Student: The site has a lysine on a helix, with acidic residues close by in the sequence. What protein is this, and what faces it?

Tutor: The target is an MbcA/ParS/Xre antitoxin family protein from an unclassified Thioalkalivibrio, possibly just one domain. The binder is a nanobody. Every structure and effect we discuss is computed, and none is measured.

Student: The target sequence is: MVMQAFDHWGLETDEALAMLGHAPGDLDALSHYCGGEPLPDERDALDRAGHILGIHKDLRLLFPDERDKAYRWMKTHNRAFDGCTPVAVVSREGLQGLLRIRGYLGRAVA

The starting nanobody, numbered sequentially like the target, is: QVQLVESGGGLVQVGGSLRLSCVVSGSDIEGFDMGWYRQAPGKRREMVADIDGSDVKYYAGSVKGRFTISRDNAKKTSYLQMNNVKPEDTGVYYCRLLYDRVYWGQGTQVTVSS

Co-folded model of the target and the binder:
Amino acid sequence: MVMQAFDHWGLETDEALAMLGHAPGDLDALSHYCGGEPLPDERDALDRAGHILGIHKDLRLLFPDERDKAYRWMKTHNRAFDGCTPVAVVSREGLQGLLRIRGYLGRAVA
Amino acid sequence: QVQLVESGGGLVQVGGSLRLSCVVSGSDIEGFDMGWYRQAPGKRREMVADIDGSDVKYYAGSVKGRFTISRDNAKKTSYLQMNNVKPEDTGVYYCRLLYDRVYWGQGTQVTVSS
């Protein structure tokens, strides 16, 4: 589920790892997610996965007729984030950045 | 208070042209996601055209090549240029702004006569 969202968003491998709180090149972590195995029993990874799937769902709700836009949104510049892409916000701010993105979308779909 | 007001709707003959305007008050529009949606009788509201924060434009397949979305940031106005209109373009057209949340206009009726 999470890796499918990252594929749709066009994330590079290290961007996907950053979204899940992992270091660049952590191929063991990536293998677990790509294989569909249960996420590690770590609080941070579970919290991030929940927010990532919520973001994916909210984008589908916000852009129901615009599949390509919903998938590109995470790498589209947005003035709500000072002109940064949402991926850049998460890369820079970590979990707090992810929560900013989730909160913004939650308000937009409400 | 963010408000969106559409105008420019009306009756147009098949093959004709019409330009819709959406004036925004209470916020800037530059760098924000804006769009035009329409709702035909008995159908759900559907996307027609969209412009994202990077000014990339998106169109529904049914209007691609015929409609053009644009905006004038200084006038806080979004435009939908509708060319070569067809009967299936009939409906109420709504402007949408994604600012701190989604805002909708009240809509403007477009009726294409055959």

How do they meet?

Tutor: That lysine, the target's K69, forms salt bridges with the binder's D33 and D50. The binder's CDR1 lies against target R79 and A80, while CDR3 meets the helix carrying Y104 and A108.

Student: In predicted binding, is the binder mutation L98P an improvement or a regression over the starting design?

Tutor: A regression. L98 in CDR3 rests against the target's Y104 and A108, and with proline no reliable complex emerges. Proline has less reach and restricts the backbone, either of which could unsettle the loop.

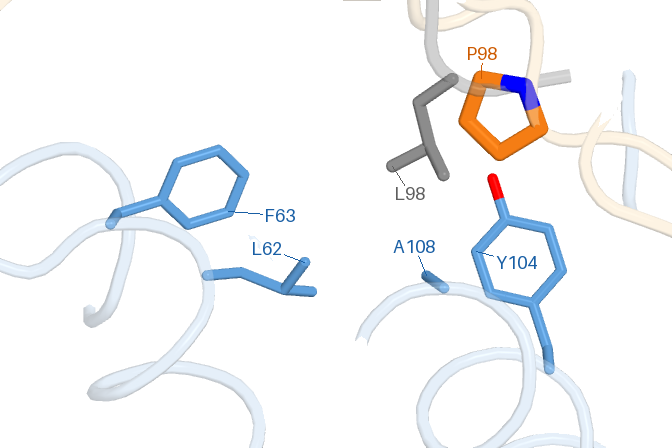
L98P near target L62, F63, Y104 and A108, with the old side chain gray, the new one orange and target residues blue. Here and below, any dashes link polar atoms that lie close in one sampled model; the discussion ignores those that don't recur across predictions.

Student: True or false: Y99I strengthens predicted binding.

Tutor: False; it is essentially unchanged, so we keep the start. This CDR3 residue hydrogen bonds to target Y104 through its backbone, which isoleucine does equally well.

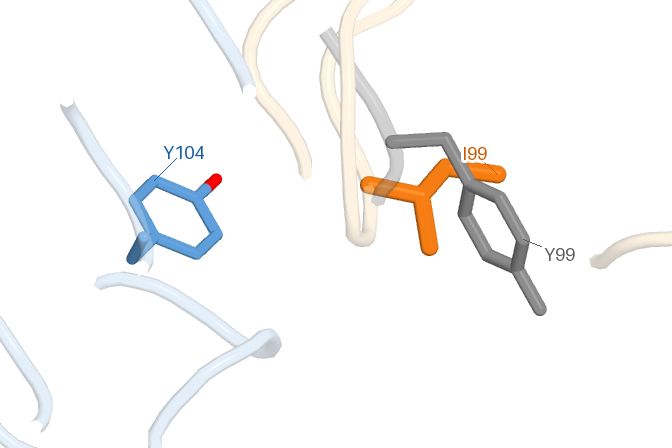
Y99I beside target Y104.

Student: Would D33W/D52W be a stronger or a weaker candidate?

Tutor: Weaker, the prediction says. Binder D33 in CDR1 pairs with target K69 and touches F63, while D52 in CDR2 sits against T76. The variant has no dependable placement. Lost charge or added bulk could be responsible, at either position.

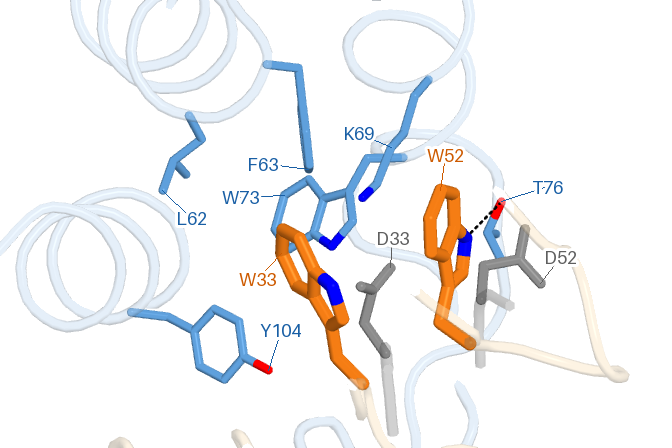
D33W/D52W near target F63, K69, W73 and T76.

Student: Is I51P/Y58F, in CDR2, a predicted improvement or a regression?

Tutor: Neither; it performs on par and is not kept. Binder I51 only grazes target K69, whereas P51 makes a backbone hydrogen bond to it. F58 keeps tyrosine's contact with K69 and adds E66 and D68. Binder D52 gains a salt bridge to target R72, but D33 leaves F63, among other shifts. The changes may simply cancel.

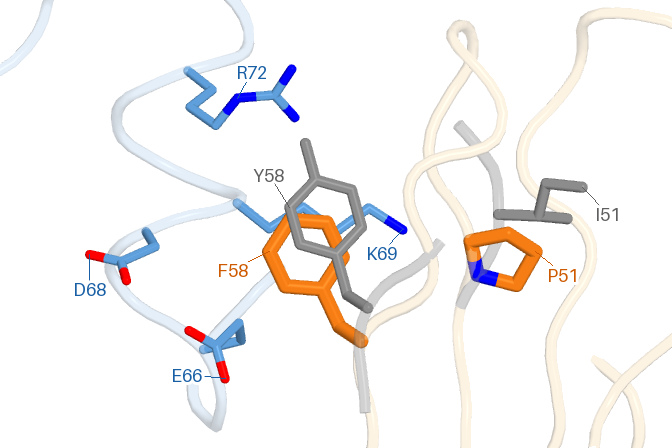
I51P/Y58F near target E66, D68, K69 and R72.

Student: True or false: L98I strengthens binding.

Tutor: True, predicted binding improves, and this becomes the running best. Leucine touches the target's Y104 and A108; isoleucine keeps Y104 and trades A108 for L62 and F63. Its branching close to the backbone probably suits this hydrophobic cluster. The gain comes despite binder D33 leaving F63 and R96 losing its hydrogen bond to L62's backbone.

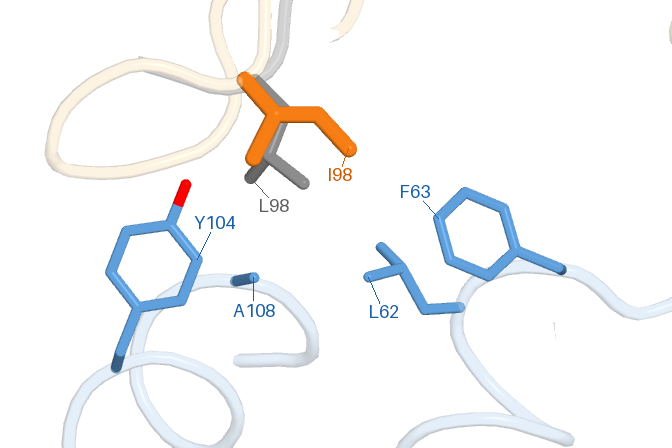
L98I among target L62, F63, Y104 and A108.

Student: Would V102T make a stronger or a weaker candidate?

Tutor: Stronger, it seems from the prediction, so it joins L98I in the running best. This CDR3 valine leans on target A108. Threonine has nearly the same shape and keeps that contact, while its hydroxyl allows a hydrogen bond to A108's backbone, a plausible source of the gain. Binder R101 also settles against target R107.

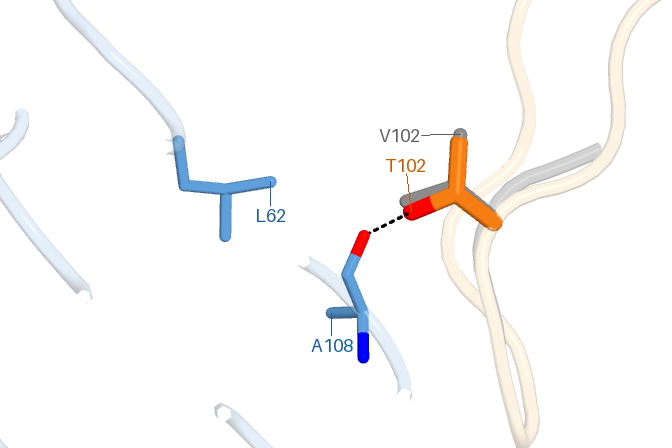
V102T near target L62 and A108.

Student: Is D28N/D100F an improvement or a regression over the running best?

Tutor: A large predicted regression. Binder D28 in CDR1 forms a salt bridge with target R79, and D100 in CDR3 makes a backbone hydrogen bond to R107. The variant cannot be placed with confidence. Removing acids beside arginines could be costly, but the two effects cannot be separated.

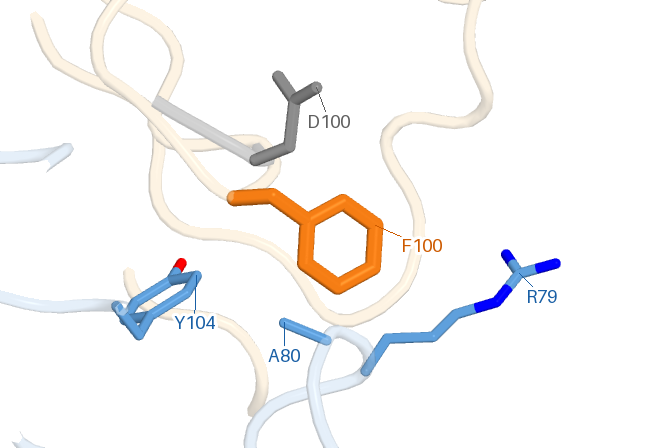
D100F from D28N/D100F, laid onto the earlier design's pose, with target R79, A80 and Y104.

Student: True or false: Y58R strengthens binding.

Tutor: False; predicted binding gets weaker. Like tyrosine, binder R58 lies against target K69, and it adds a salt bridge to D68. However, it also brings positive charge near the target's R72, and binder D50 loses touch with E66. Repulsion may offset the new bridge, though that is only a guess.

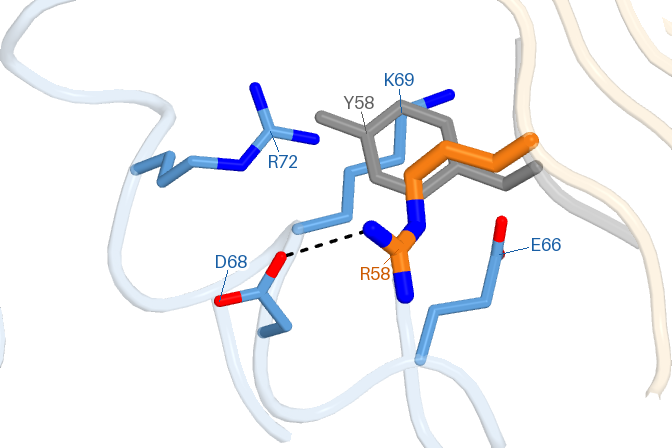
Y58R near target E66, D68, K69 and R72.

Student: Would Y58H be stronger or weaker?

Tutor: Neither; it is predicted to be equivalent, and tyrosine stays. Histidine exchanges the contact with target K69 for a hydrogen bond to R72, apparently an even trade. Binder D50 loses E66 here too, so that loss alone is unlikely to explain the arginine result.

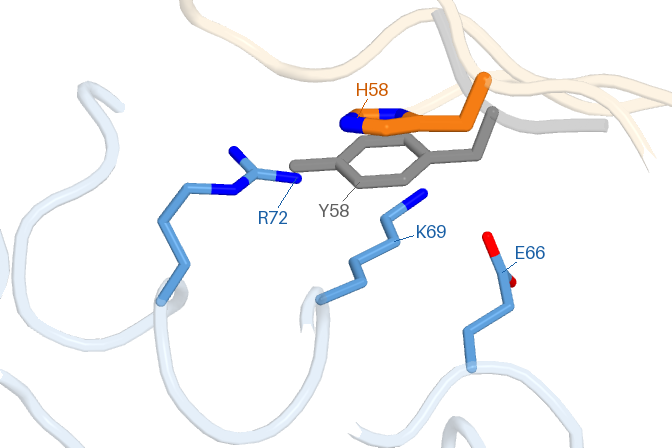
Y58H near target E66, K69 and R72.

Student: Is D52V an improvement or a regression?

Tutor: A large regression in the prediction. Binder D52 rests against target T76, and with valine the complex becomes uncertain. One might expect valine to suit that contact. Perhaps aspartate's polarity or its effect on CDR2's shape matters; the contacts do not say.

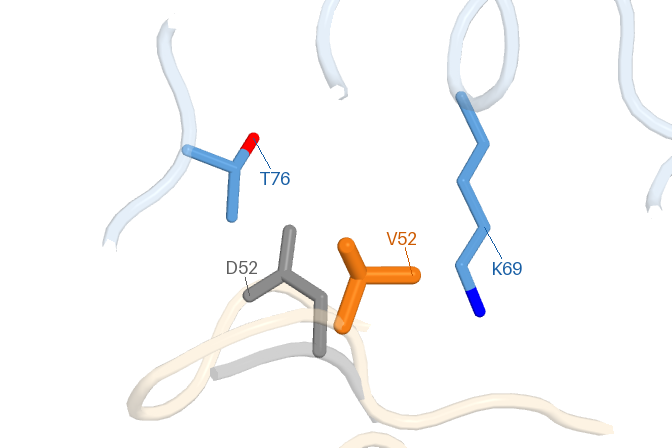
D52V, laid onto the earlier design's pose, near target K69 and T76.

Student: True or false: D33L/Y58W strengthens binding.

Tutor: False; predicted binding gets much weaker, with no trustworthy arrangement. Both binder positions meet target K69, D33 by charge and Y58 by packing. Leucine cannot form the salt bridge and tryptophan needs more room, so either could contribute.

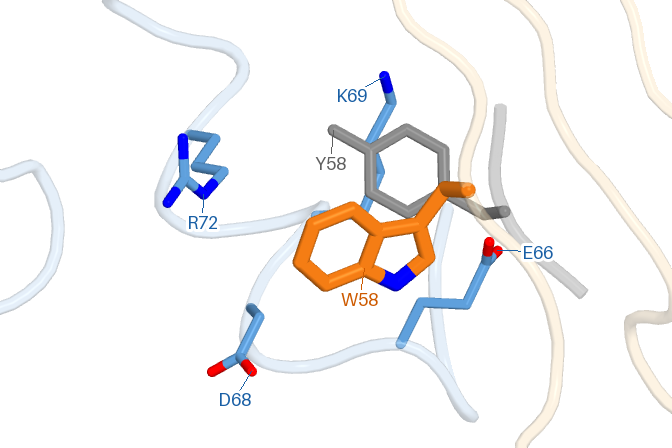
Y58W from D33L/Y58W, near target E66, D68, K69 and R72.

Student: Would F32Y/Y58R be a stronger or a weaker candidate?

Tutor: Stronger, by the prediction, and both mutations enter the running best. In CDR1, Y32 covers target R79 and A80 just as phenylalanine does. Binder R58 still touches target K69, now near the like charges of both K69 and R72 and without the D68 bridge. The contacts do not explain the gain. Since Y58R alone is a regression, tyrosine appears to help in this pairing, but we have no result for F32Y by itself.

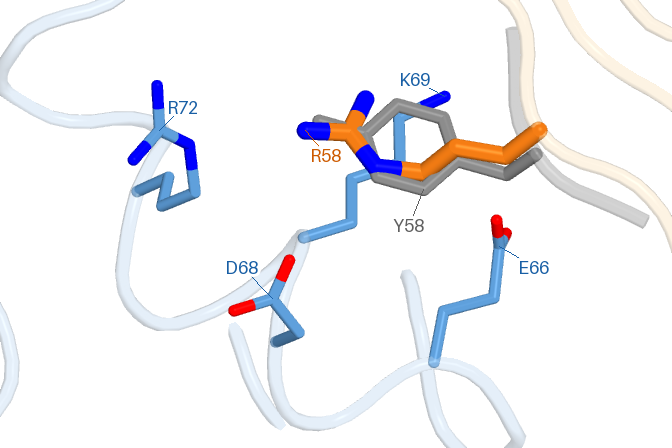
Y58R from F32Y/Y58R, near target E66, D68, K69 and R72.

Student: Is G53H an improvement or a regression over that design?

Tutor: A predicted regression. This CDR2 glycine hardly reaches target T76 and H77. Histidine presses against T76 and N78 and hydrogen bonds to H77's backbone. Meanwhile, binder D52 leaves T76, G31 loses its backbone hydrogen bond to R79, and D28 no longer lies closely against R79. The ring seems to make its contacts at its neighbors' expense.

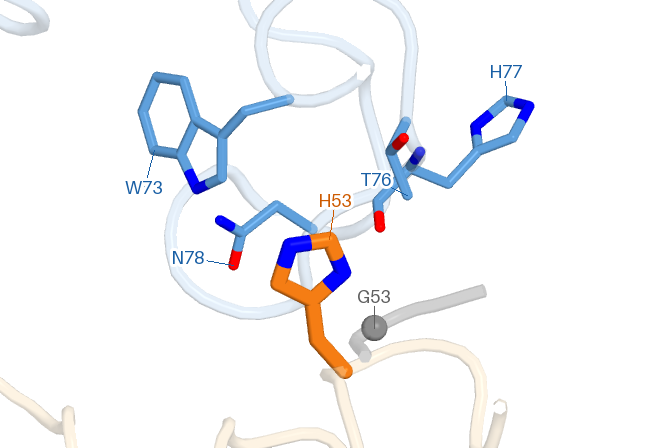
G53H near target W73, T76, H77 and N78.

Student: True or false: Y32K/G53D strengthens binding.

Tutor: False; predicted binding gets far weaker, and no convincing complex forms. Lysine replaces the binder's ring beside target R79 and A80 with a positive charge, while aspartate adds a negative side chain near T76 and H77. Repulsion from R79 is plausible, but either mutation may be responsible.

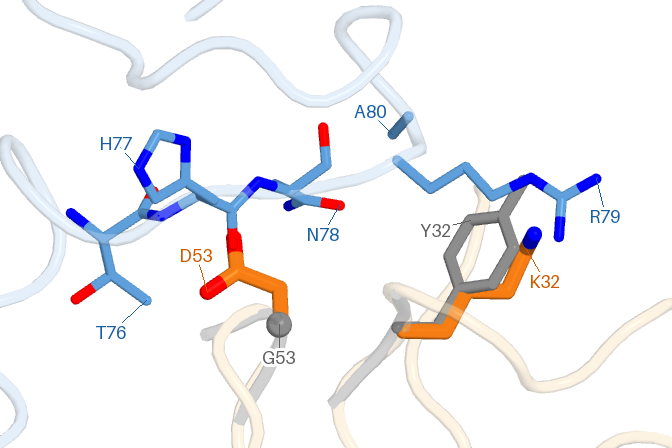
Y32K/G53D, laid onto the earlier design's pose, near target T76, H77, N78, R79 and A80.

Student: Would Y32G be stronger or weaker?

Tutor: Much weaker, it seems, with no secure predicted position on the target. Glycine removes the binder ring that covers target R79 and A80, and may loosen CDR1. Phenylalanine and tyrosine both supply that surface, which suggests the ring matters.

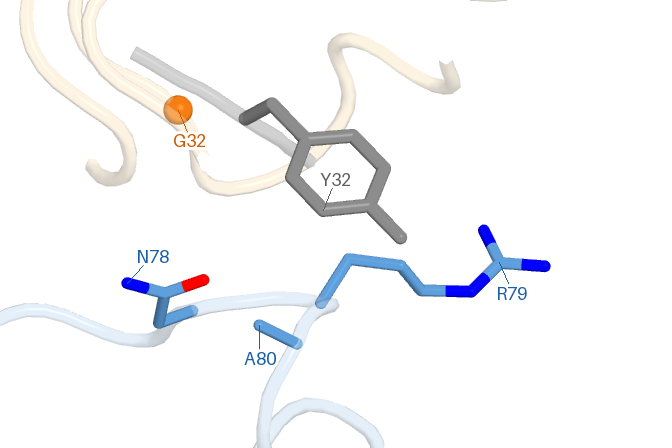
Y32G near target N78, R79 and A80.

Student: Is I98G an improvement or a regression?

Tutor: A large predicted regression, and the docking becomes unreliable. Binder I98 nestles against target L62, F63 and Y104, and glycine has nothing to put there. Together with the proline result, this suggests a need for a substantial hydrophobic side chain.

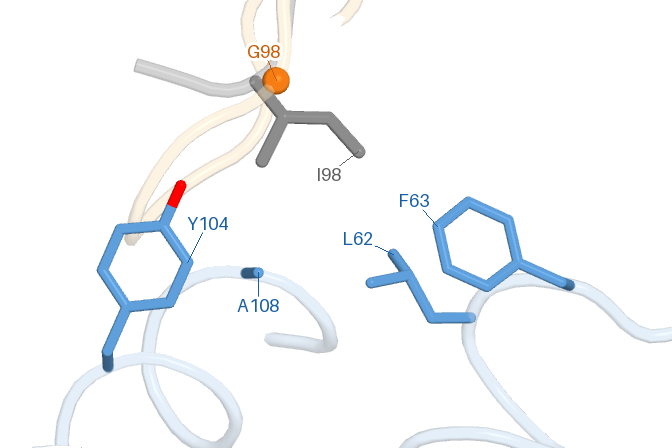
I98G, laid onto the earlier design's pose, near target L62, F63, Y104 and A108.

Student: True or false: D33W on its own strengthens binding.

Tutor: False; predicted binding falls sharply, leaving no well-defined complex. Tryptophan removes binder D33's salt bridge to target K69 and adds considerable bulk. Every variant that replaces this aspartate fares worse, consistent with a need for a small acid here.

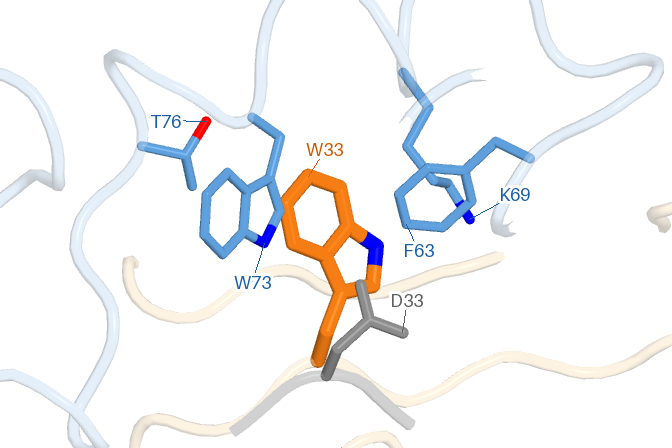
D33W near target F63, K69, W73 and T76.

Student: Would G53V be stronger or weaker?

Tutor: Neither; the prediction is equivalent, so glycine stays. Where glycine skims target T76 and H77, valine reaches N78. Binder G31 and D52 lose the same contacts as with histidine, and D50 fits less closely against target K69. Binder D28 stays snug against R79, however, which may be why the smaller valine is tolerated.

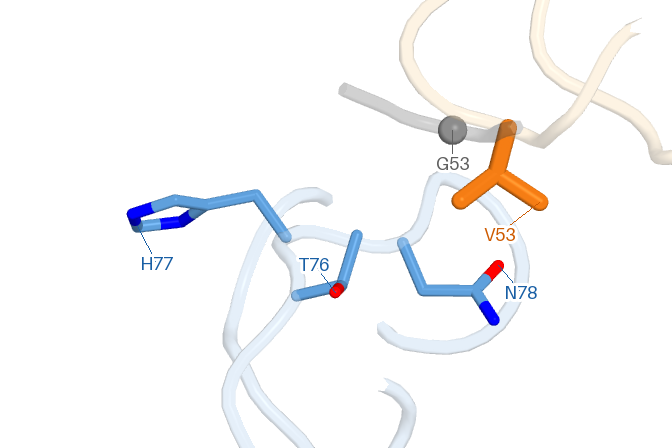
G53V near target T76, H77 and N78.

Student: Is D28F an improvement or a regression?

Tutor: A large predicted regression, without a credible bound arrangement. Binder D28 both touches target R79 and pairs with its charge. Phenylalanine could lie against an arginine but cannot form the salt bridge. The earlier variant containing D28N also lacks this charge, so the acid probably matters.

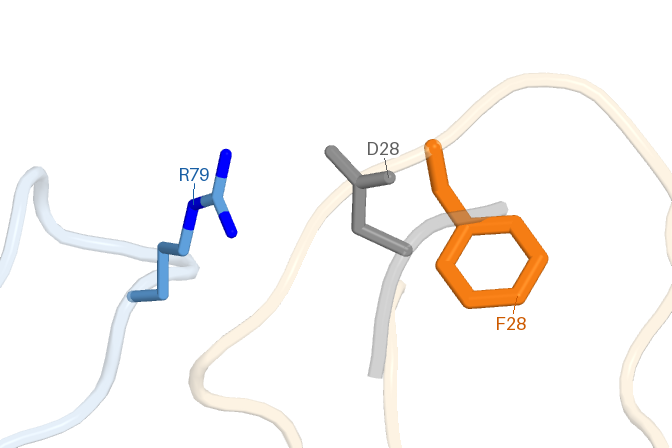
D28F, laid onto the earlier design's pose, beside target R79.

Student: Which design is best overall?

Tutor: The one carrying F32Y/Y58R/L98I/V102T. It is predicted to bind far better than the start, though its modelled interface is only moderately confident. Its sequence is: QVQLVESGGGLVQVGGSLRLSCVVSGSDIEGYDMGWYRQAPGKRREMVADIDGSDVKRYAGSVKGRFTISRDNAKKTSYLQMNNVKPEDTGVYYCRLIYDRTYWGQGTQVTVSS

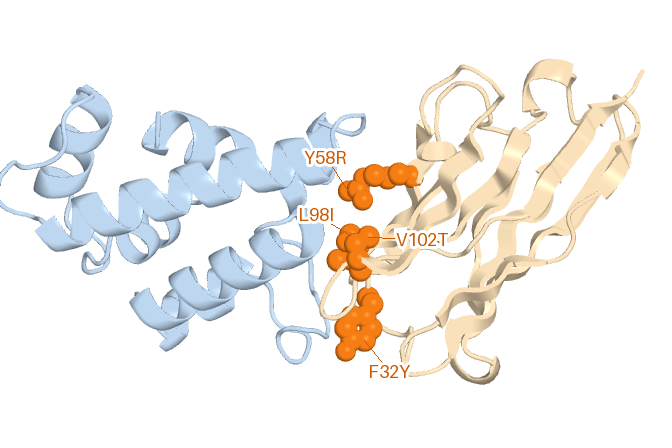
The final complex, with the target pale blue, the binder pale orange and side chains that differ from the start as orange spheres.

Student: What does this target want from a binder?

Tutor: The predictions favor acids facing its positive residues: binder D28 at target R79, and D33 at K69, where D50 also pairs. They favor an aromatic ring at binder position 32 over R79 and A80, isoleucine at 98 against L62, F63 and Y104, and threonine at 102 to hydrogen bond with A108's backbone. Aspartate is worth keeping at 52, beside T76.

Binder position 99 accepts tyrosine or isoleucine, and 53 accepts glycine or valine. Position 58 depends on context, with arginine favored only alongside Y32. The predictions argue against hydrophobic replacements for D28, D33 or D52, glycine at 32 or 98, proline at 98, and a bulky ring like histidine at 53, where new contacts appear to displace existing ones.